Shaping a helical minibinder to an aromatic protein surface

A β-sheet that exposes aromatic rings among polar and acidic side chains poses a mixed chemical problem: a binder must cover the rings without stranding groups that need water or a hydrogen-bonding partner. Here that surface belonged to the Ig-like V-type domain of chicken V-set and immunoglobulin domain-containing protein 1, and the binder had 66 residues. Every structure and binding outcome described here was computed rather than measured.

Target sequence: VVVTVPEKTVNVKTGGNATLLCTYTSSQPLGNFFIQWSFYSAKESQLHTIYYYSEGQSYSYGEFKDRITAATSPGNASITISNMQPSDTGSYTCEVFSPQDDAGQSQKSVIVNVL

Starting binder sequence: SLEAEVWRAFDELKAIARERARRDDELRAAGAGDREYNRVIGPIERRSERARERFRRLIRELAASQ

The two are predicted to dock like this:
Amino acid sequence: VVVTVPEKTVNVKTGGNATLLCTYTSSQPLGNFFIQWSFYSAKESQLHTIYYYSEGQSYSYGEFKDRITAATSPGNASITISNMQPSDTGSYTCEVFSPQDDAGQSQKSVIVNVL
Amino acid sequence: SLEAEVWRAFDELKAIARERARRDDELRAAGAGDREYNRVIGPIERRSERARERFRRLIRELAASQ
Repeated sequence: VVVTVPEKTVNVKTGGNATLLCTYTSSQPLGNFFIQWSFYSAKESQLHTIYYYSEGQSYSYGEFKDRITAATSPGNASITISNMQPSDTGSYTCEVFSPQDDAGQSQKSVIVNVL
Repeated sequence: SLEAEVWRAFDELKAIARERARRDDELRAAGAGDREYNRVIGPIERRSERARERFRRLIRELAASQ
């Protein structure tokens, strides 16, 4: 699976929404894919899972619970995060994993600055 | 912690996939027939399936815990 993140940096205002674009291509038809978004906080220097998708089910976690809206179309792993706060500044990593197609660069990162 | 278990389970999924890919490359290079290929890859794929099941349970449990 090859992941593409076209916008490497996203700037948003406090209280605004951030759209983190992520798309993927696979050498196989749609099957069992896992999408993970993780967050590395600039302030806390900690890595946390914020989103998982598997088999039509999606989950958001921690401080991002109920703040994530995910794309649902094939090949699209993009998320929109609502009500962004300065503490949300940091690096967000999109990873798409398929057990049958683990080749290529399957993860890419977006720097998000909340002003 | 449950989040740490989720990360370990995800890492295990990746490790199984790398093992499958390595064995697939070896079998192809050796010219293995379908019977030998399935004998080697089948157990790895079953292990992958169980690991995926465990991982799906853990991400659901993590969401329910918050």

The binder's first helix presented W7, F10, L13 and K14 to a patch that included target Q36, E95 and F97. Its second helix ran across target F34, Y52, Y59 and Y61. Each variant was made from, and compared with, the baseline, meaning the best design up to that point. Substitutions always refer to the binder.

1. F10I/K14E gave a large predicted loss. In the baseline, binder F10 lay against target Q36, E95 and F97, while binder K14 formed a salt bridge with that same E95. The variant could not be placed reliably. Putting one carboxylate beside another was a plausible liability, but its effect could not be separated from removal of the ring.

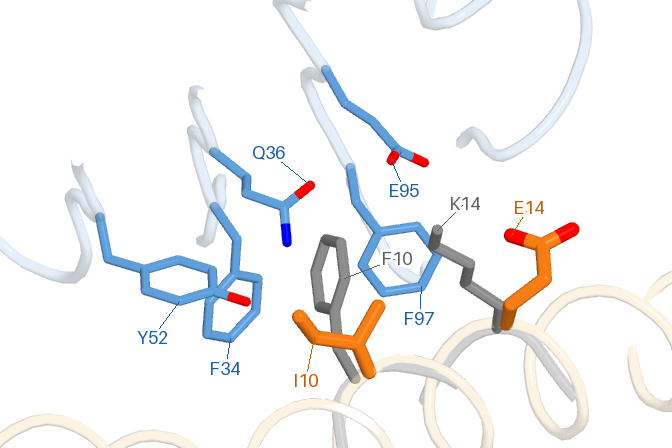
F10I/K14E overlaid on the earlier pose near target Q36, E95 and F97, with old side chains in gray, new ones in orange and target residues in blue. These views use one predicted model apiece and draw its polar contacts as dashes; some don't hold up in repeat predictions, and the text doesn't count them.

2. With K14M/R52F, computed binding went down sharply. Methionine could not reproduce the salt bridge from binder K14 to target E95, and phenylalanine put a rigid ring where the flexible binder R52 had rested on target F34. No trustworthy arrangement emerged, so either substitution, or both, may have been responsible.

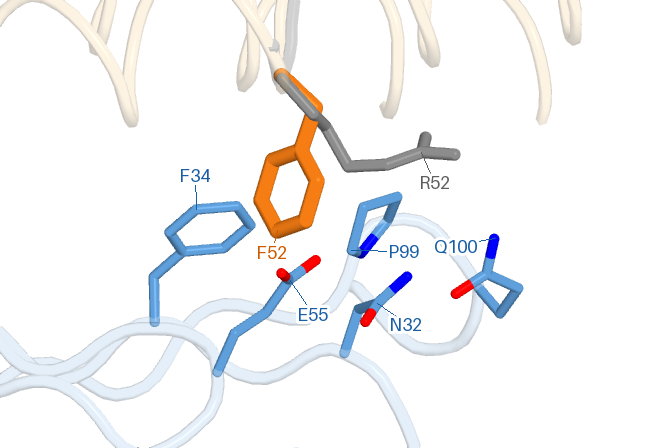
R52F overlaid on the earlier pose, near target N32, F34 and E55.

3. A63L was inferior by the score. The small binder A63 had nestled against target Y59 and Y61, whereas the variant sat differently on the target, its leucine only grazing target D102. The original arrangement probably left little room for a larger side chain beside the tyrosines.

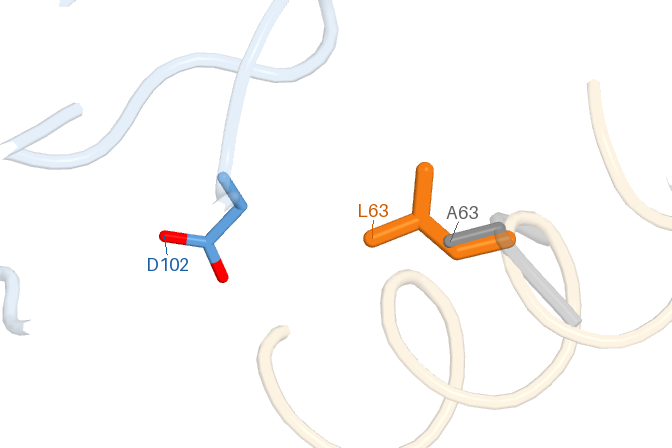
A63L beside target D102, with the old binder overlaid on the new pose.

4. The modelled interface deteriorated greatly with R56Y/L62F. Binder R56 had contacted target S54 and formed a salt bridge with target E55. Tyrosine hydrogen-bonded to both and also reached target F34, while binder F62 kept the leucine's contact with target Y61. These reasonable-looking contacts did not explain the result.

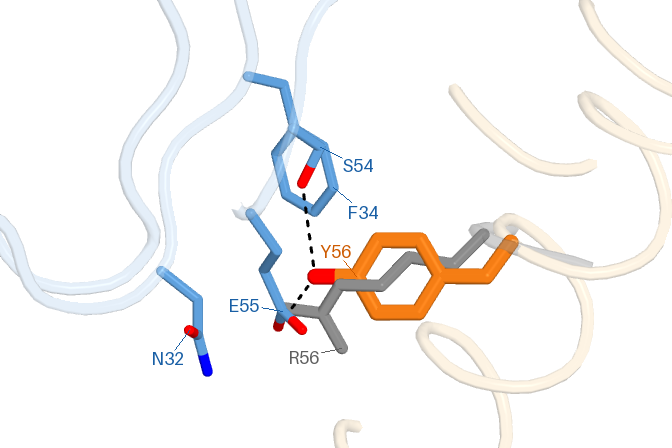
R56Y among target N32, F34, S54 and E55.

5. R56F alone was predicted to destabilize the complex severely. The arginine's contacts with target S54 and E55 gave way to a model with no dependable placement. Together with the tyrosine variant, this suggested that a bulky ring suited this partly polar edge poorly.

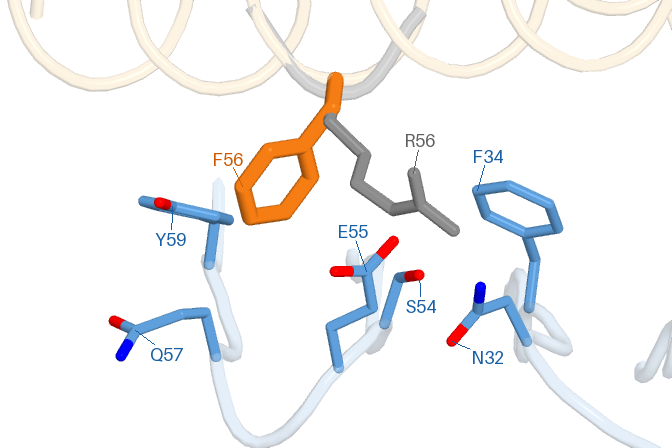
R56F near target F34, S54, E55 and Y59.

6. F55N brought a large predicted loss. Binder F55 had lain against target F34 and Y52, and with asparagine the binder's position became uncertain. A short polar amide was presumably a poor cover for these rings, since it offers little nonpolar surface and is costly to remove from water.

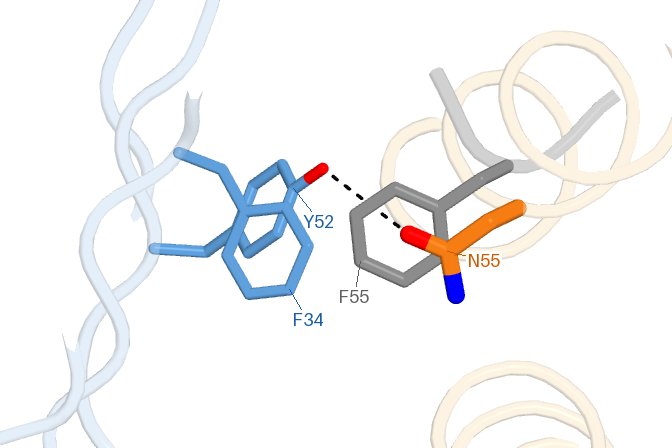
F55N facing target F34 and Y52.

7. E3A/A63L left computed binding about the same, and the baseline stayed. Binder E3 had hydrogen-bonded to the backbone of target T49, but alanine found no consistent partner. Binder L63 again left the target's tyrosines and merely brushed target D102 in an altered pose. The contacts did not reveal why the pair fared better than A63L alone.

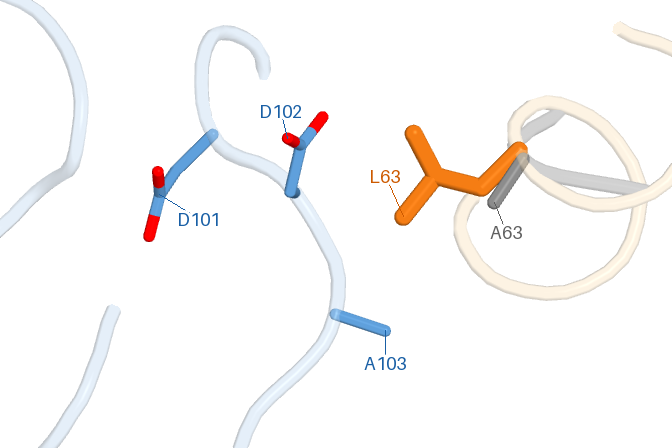
A63L near target D101, D102 and A103, with the old binder overlaid on the new pose.

8. F55I proved far inferior by the score. The phenylalanine's packing against target F34 and Y52 was replaced by an unreliable placement. Nonpolar character alone was apparently insufficient here: isoleucine branches close to the backbone and may have had an unsuitable shape for reaching the rings.

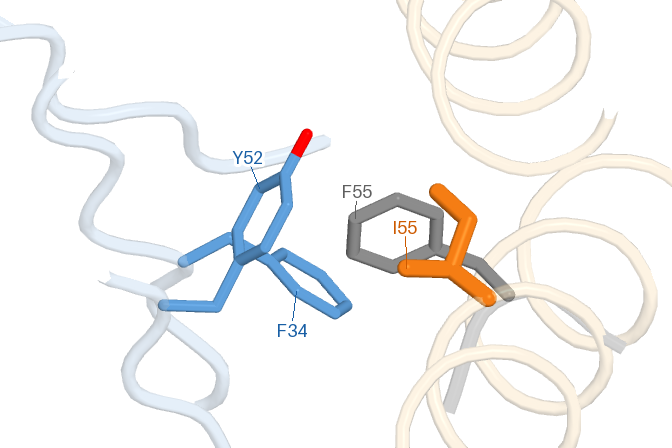
F55I overlaid on the earlier pose beside target F34 and Y52.

9. R56V produced a predicted gain and became the baseline. Valine gave up the salt bridge to target E55 and settled against target F34, while binder F10 gained contact with target Y52. The salt bridge was therefore dispensable in the model. A compact nonpolar group may have allowed a closer fit than either arginine or the aromatic rings.

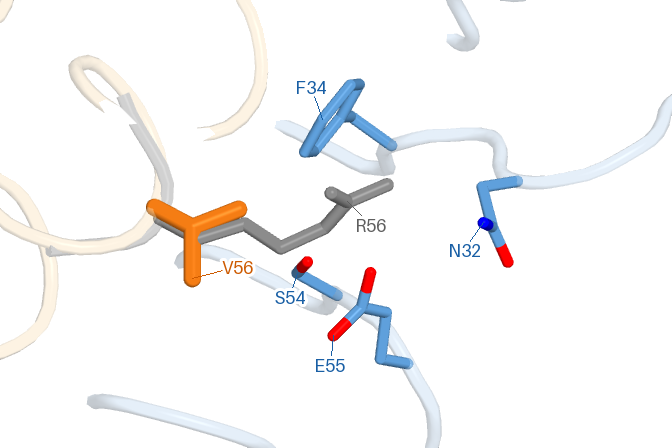
R56V beside target N32, F34, S54 and E55.

10. Computed binding fell steeply with W7Y/I59S. Binder W7 had covered target Q36, S38 and L47 and hydrogen-bonded to target T49, while binder I59 had rested on target Y52 and Y59. The variant had no reliable placement. Shrinking both side chains probably weakened packing on both helices, although their shares of the loss were unresolved.

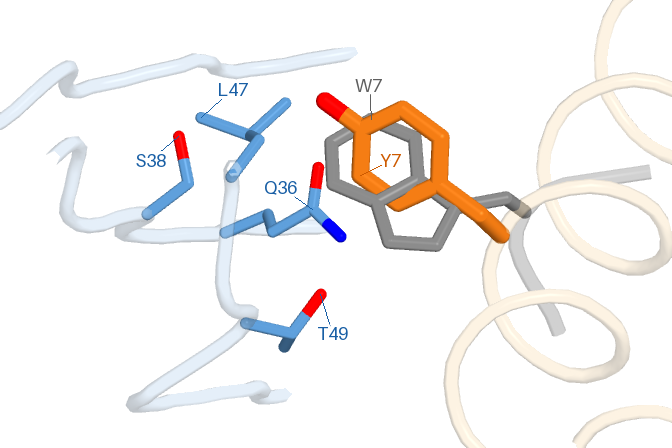
W7Y among target Q36, S38, L47 and T49.

11. F55Y was predicted to destabilize the complex greatly. The ring still met target F34 and Y52, and its new hydroxyl hydrogen-bonded to target Q36, but binder F10 lost contact with target Y52. The added bond may not have repaid the cost of burying a hydroxyl and disturbing a neighbour.

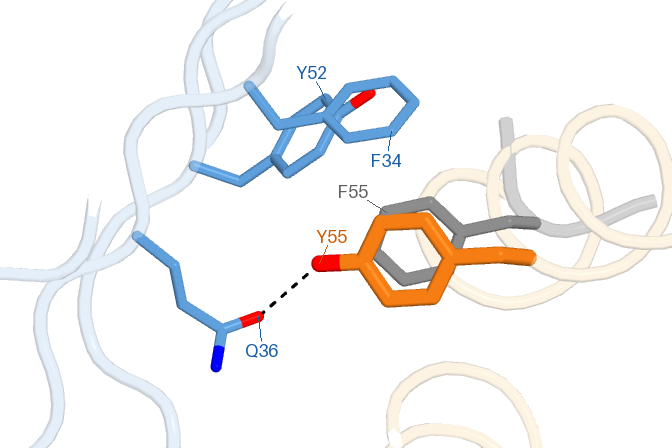
F55Y with target F34, Q36 and Y52.

12. With F10R/F55L, the modelled interface improved, and both substitutions joined R56V in the baseline. Where phenylalanine had only packed, binder R10 hydrogen-bonded to target Q36 and formed a salt bridge with target E95, keeping contact with target F97 but not Y52. Binder L55 retained target F34 and exchanged target Y52 for F97. Elsewhere, binder L13 reached target P99, binder A17 shifted from target F97 to P99, binder E3 gained a hydrogen bond to target H48, and binder Q66 lost one to target K65. Arginine plausibly matched the polar patch while leucine maintained nonpolar cover, but neither was tested alone.

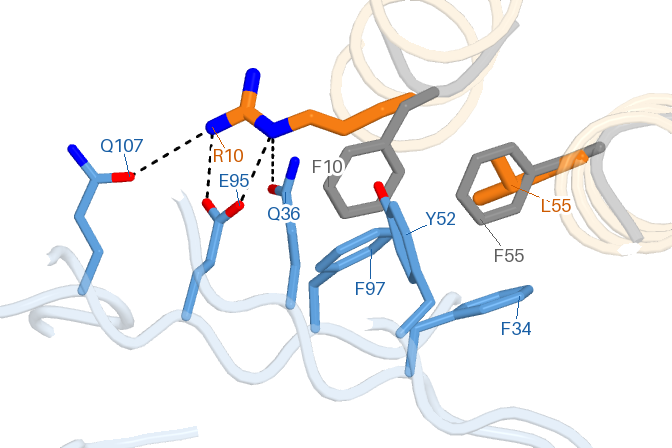
F10R/F55L among target F34, Q36, Y52, E95 and F97.

13. R60F was roughly level by the score and was not kept. In this baseline, binder R60 formed a salt bridge with target E55 and both touched and hydrogen-bonded to target Y59. Phenylalanine retained only the packing. Binder V56 also lost its contact with target E55, while binder Q66 regained its backbone hydrogen bond with target K65. The arginine's polar links seemed to offer little net benefit, perhaps because water competed for them.

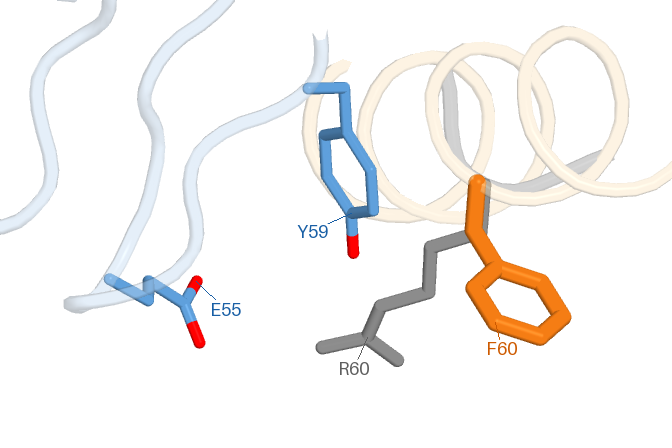
R60F next to target E55 and Y59.

14. A large predicted loss followed W7F/I59L. Lacking the indole NH, binder F7 made no hydrogen bond to target T49, and it lay against target L47, H48 and T49 without reaching Q36 or S38. Binder L59 kept target Y52 and the backbone hydrogen bond with target Y61, but lost the isoleucine's contacts with target F34 and Y59. Both seemingly conservative substitutions thus removed specific interactions, and either could have mattered.

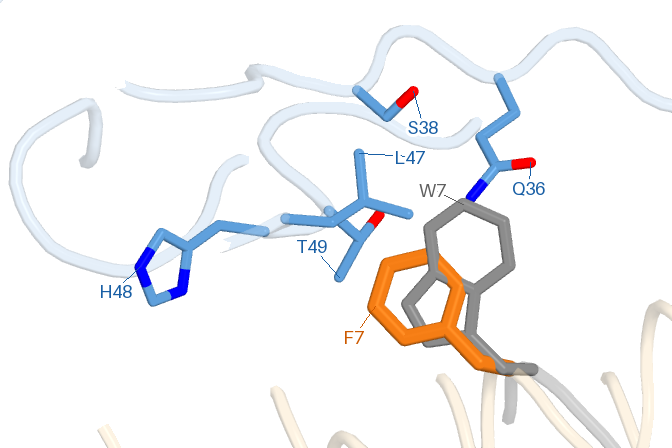
W7F near target Q36, S38, L47, H48 and T49.

15. E3D/L55E sent computed binding far down. Binder E3 had hydrogen-bonded to target H48 and the backbone of target T49, and binder L55 had covered target F34 and F97. The variant could not be positioned with confidence. Burying a carboxylate against those rings was a likely penalty, though the shorter reach of aspartate may also have contributed.

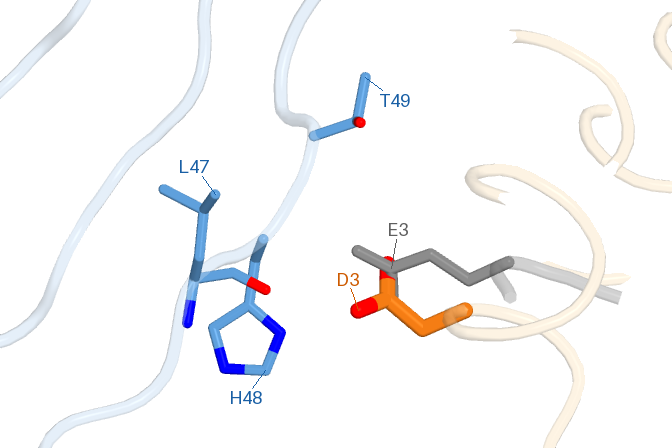
E3D beside target L47, H48 and T49.

16. The modelled interface deteriorated severely with I59S alone. Serine preserved the contact with target Y52 and the backbone hydrogen bond with target Y61, but no longer reached target F34 or Y59. Despite some new contacts elsewhere, binder V6, W7 and R10 lost packing against target Y52, Q36 and F97, respectively. Isoleucine's nonpolar bulk therefore appeared to help seat the other helix as well as its own.

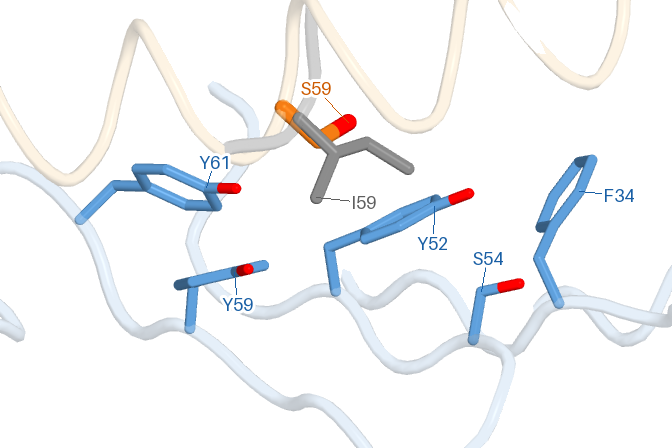
I59S among target F34, Y52, Y59 and Y61.

17. E3R/I59F was far inferior by the score. It reversed the binder's charge beside target H48 and introduced a large ring where isoleucine had fitted among target F34, Y52 and Y59. Crowding or disrupted hydrogen bonds could have been responsible, but the predicted arrangement was too uncertain to tell.

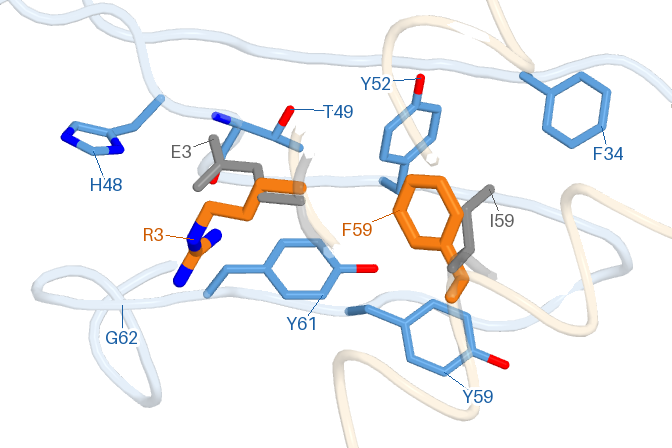
E3R/I59F overlaid on the earlier pose near target F34, H48, T49, Y52 and Y59.

18. R10K made no appreciable difference to computed binding, so the baseline stood. Like arginine, lysine hydrogen-bonded to target Q36, formed a salt bridge with target E95 and leaned on target F97. Binder A17 lost contact with target P99, while binder Q66 recovered its backbone hydrogen bond with target K65. A long side chain with a positive tip seemed to be the useful shared feature.

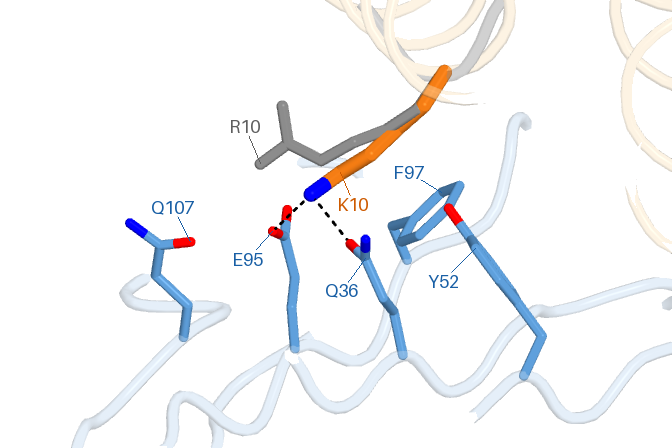
R10K with target Q36, E95 and F97.

The best design overall was variant 12, which carried F10R/F55L/R56V and was far superior to the start by the score. Its interface was predicted with confidence.

Final binder sequence: SLEAEVWRARDELKAIARERARRDDELRAAGAGDREYNRVIGPIERRSERARERLVRLIRELAASQ

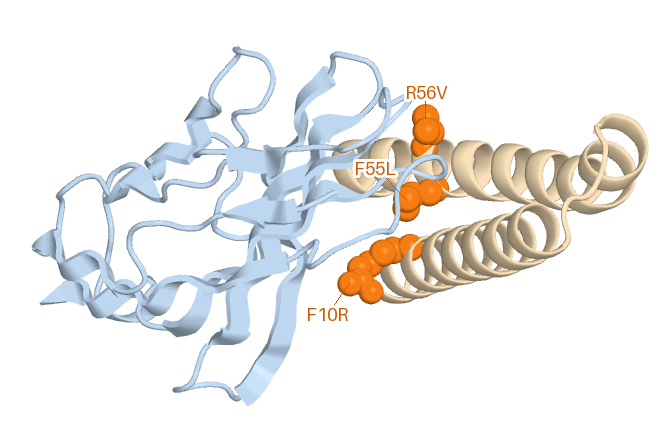
The whole final complex, with the target in pale blue, the binder in pale orange and the F10R/F55L/R56V side chains as orange spheres.

On the binder's first helix, the predictions favored a long positive side chain at position 10, arginine or lysine, to meet target Q36 and E95 while lying on target F97, at least with leucine at binder position 55. They also favored retaining binder K14 beside target E95 and binder W7 for its broad packing and hydrogen bond to target T49, although those two were only ever changed alongside other positions.

On the second helix, the predictions favored carefully sized nonpolar side chains over the target's aromatic rings: leucine at binder position 55 in company with R10, compact valine at 56 and isoleucine at 59. Binder position 60 tolerated either arginine or phenylalanine, while alanine at 63 preserved the pose. The choices to avoid in the binder were polar groups or isoleucine at 55, aromatic rings at 56 and serine at 59. On the weaker evidence of paired substitutions, the predictions also disfavored leucine or phenylalanine at 59, smaller rings at 7 and loss of the positive charge at 14.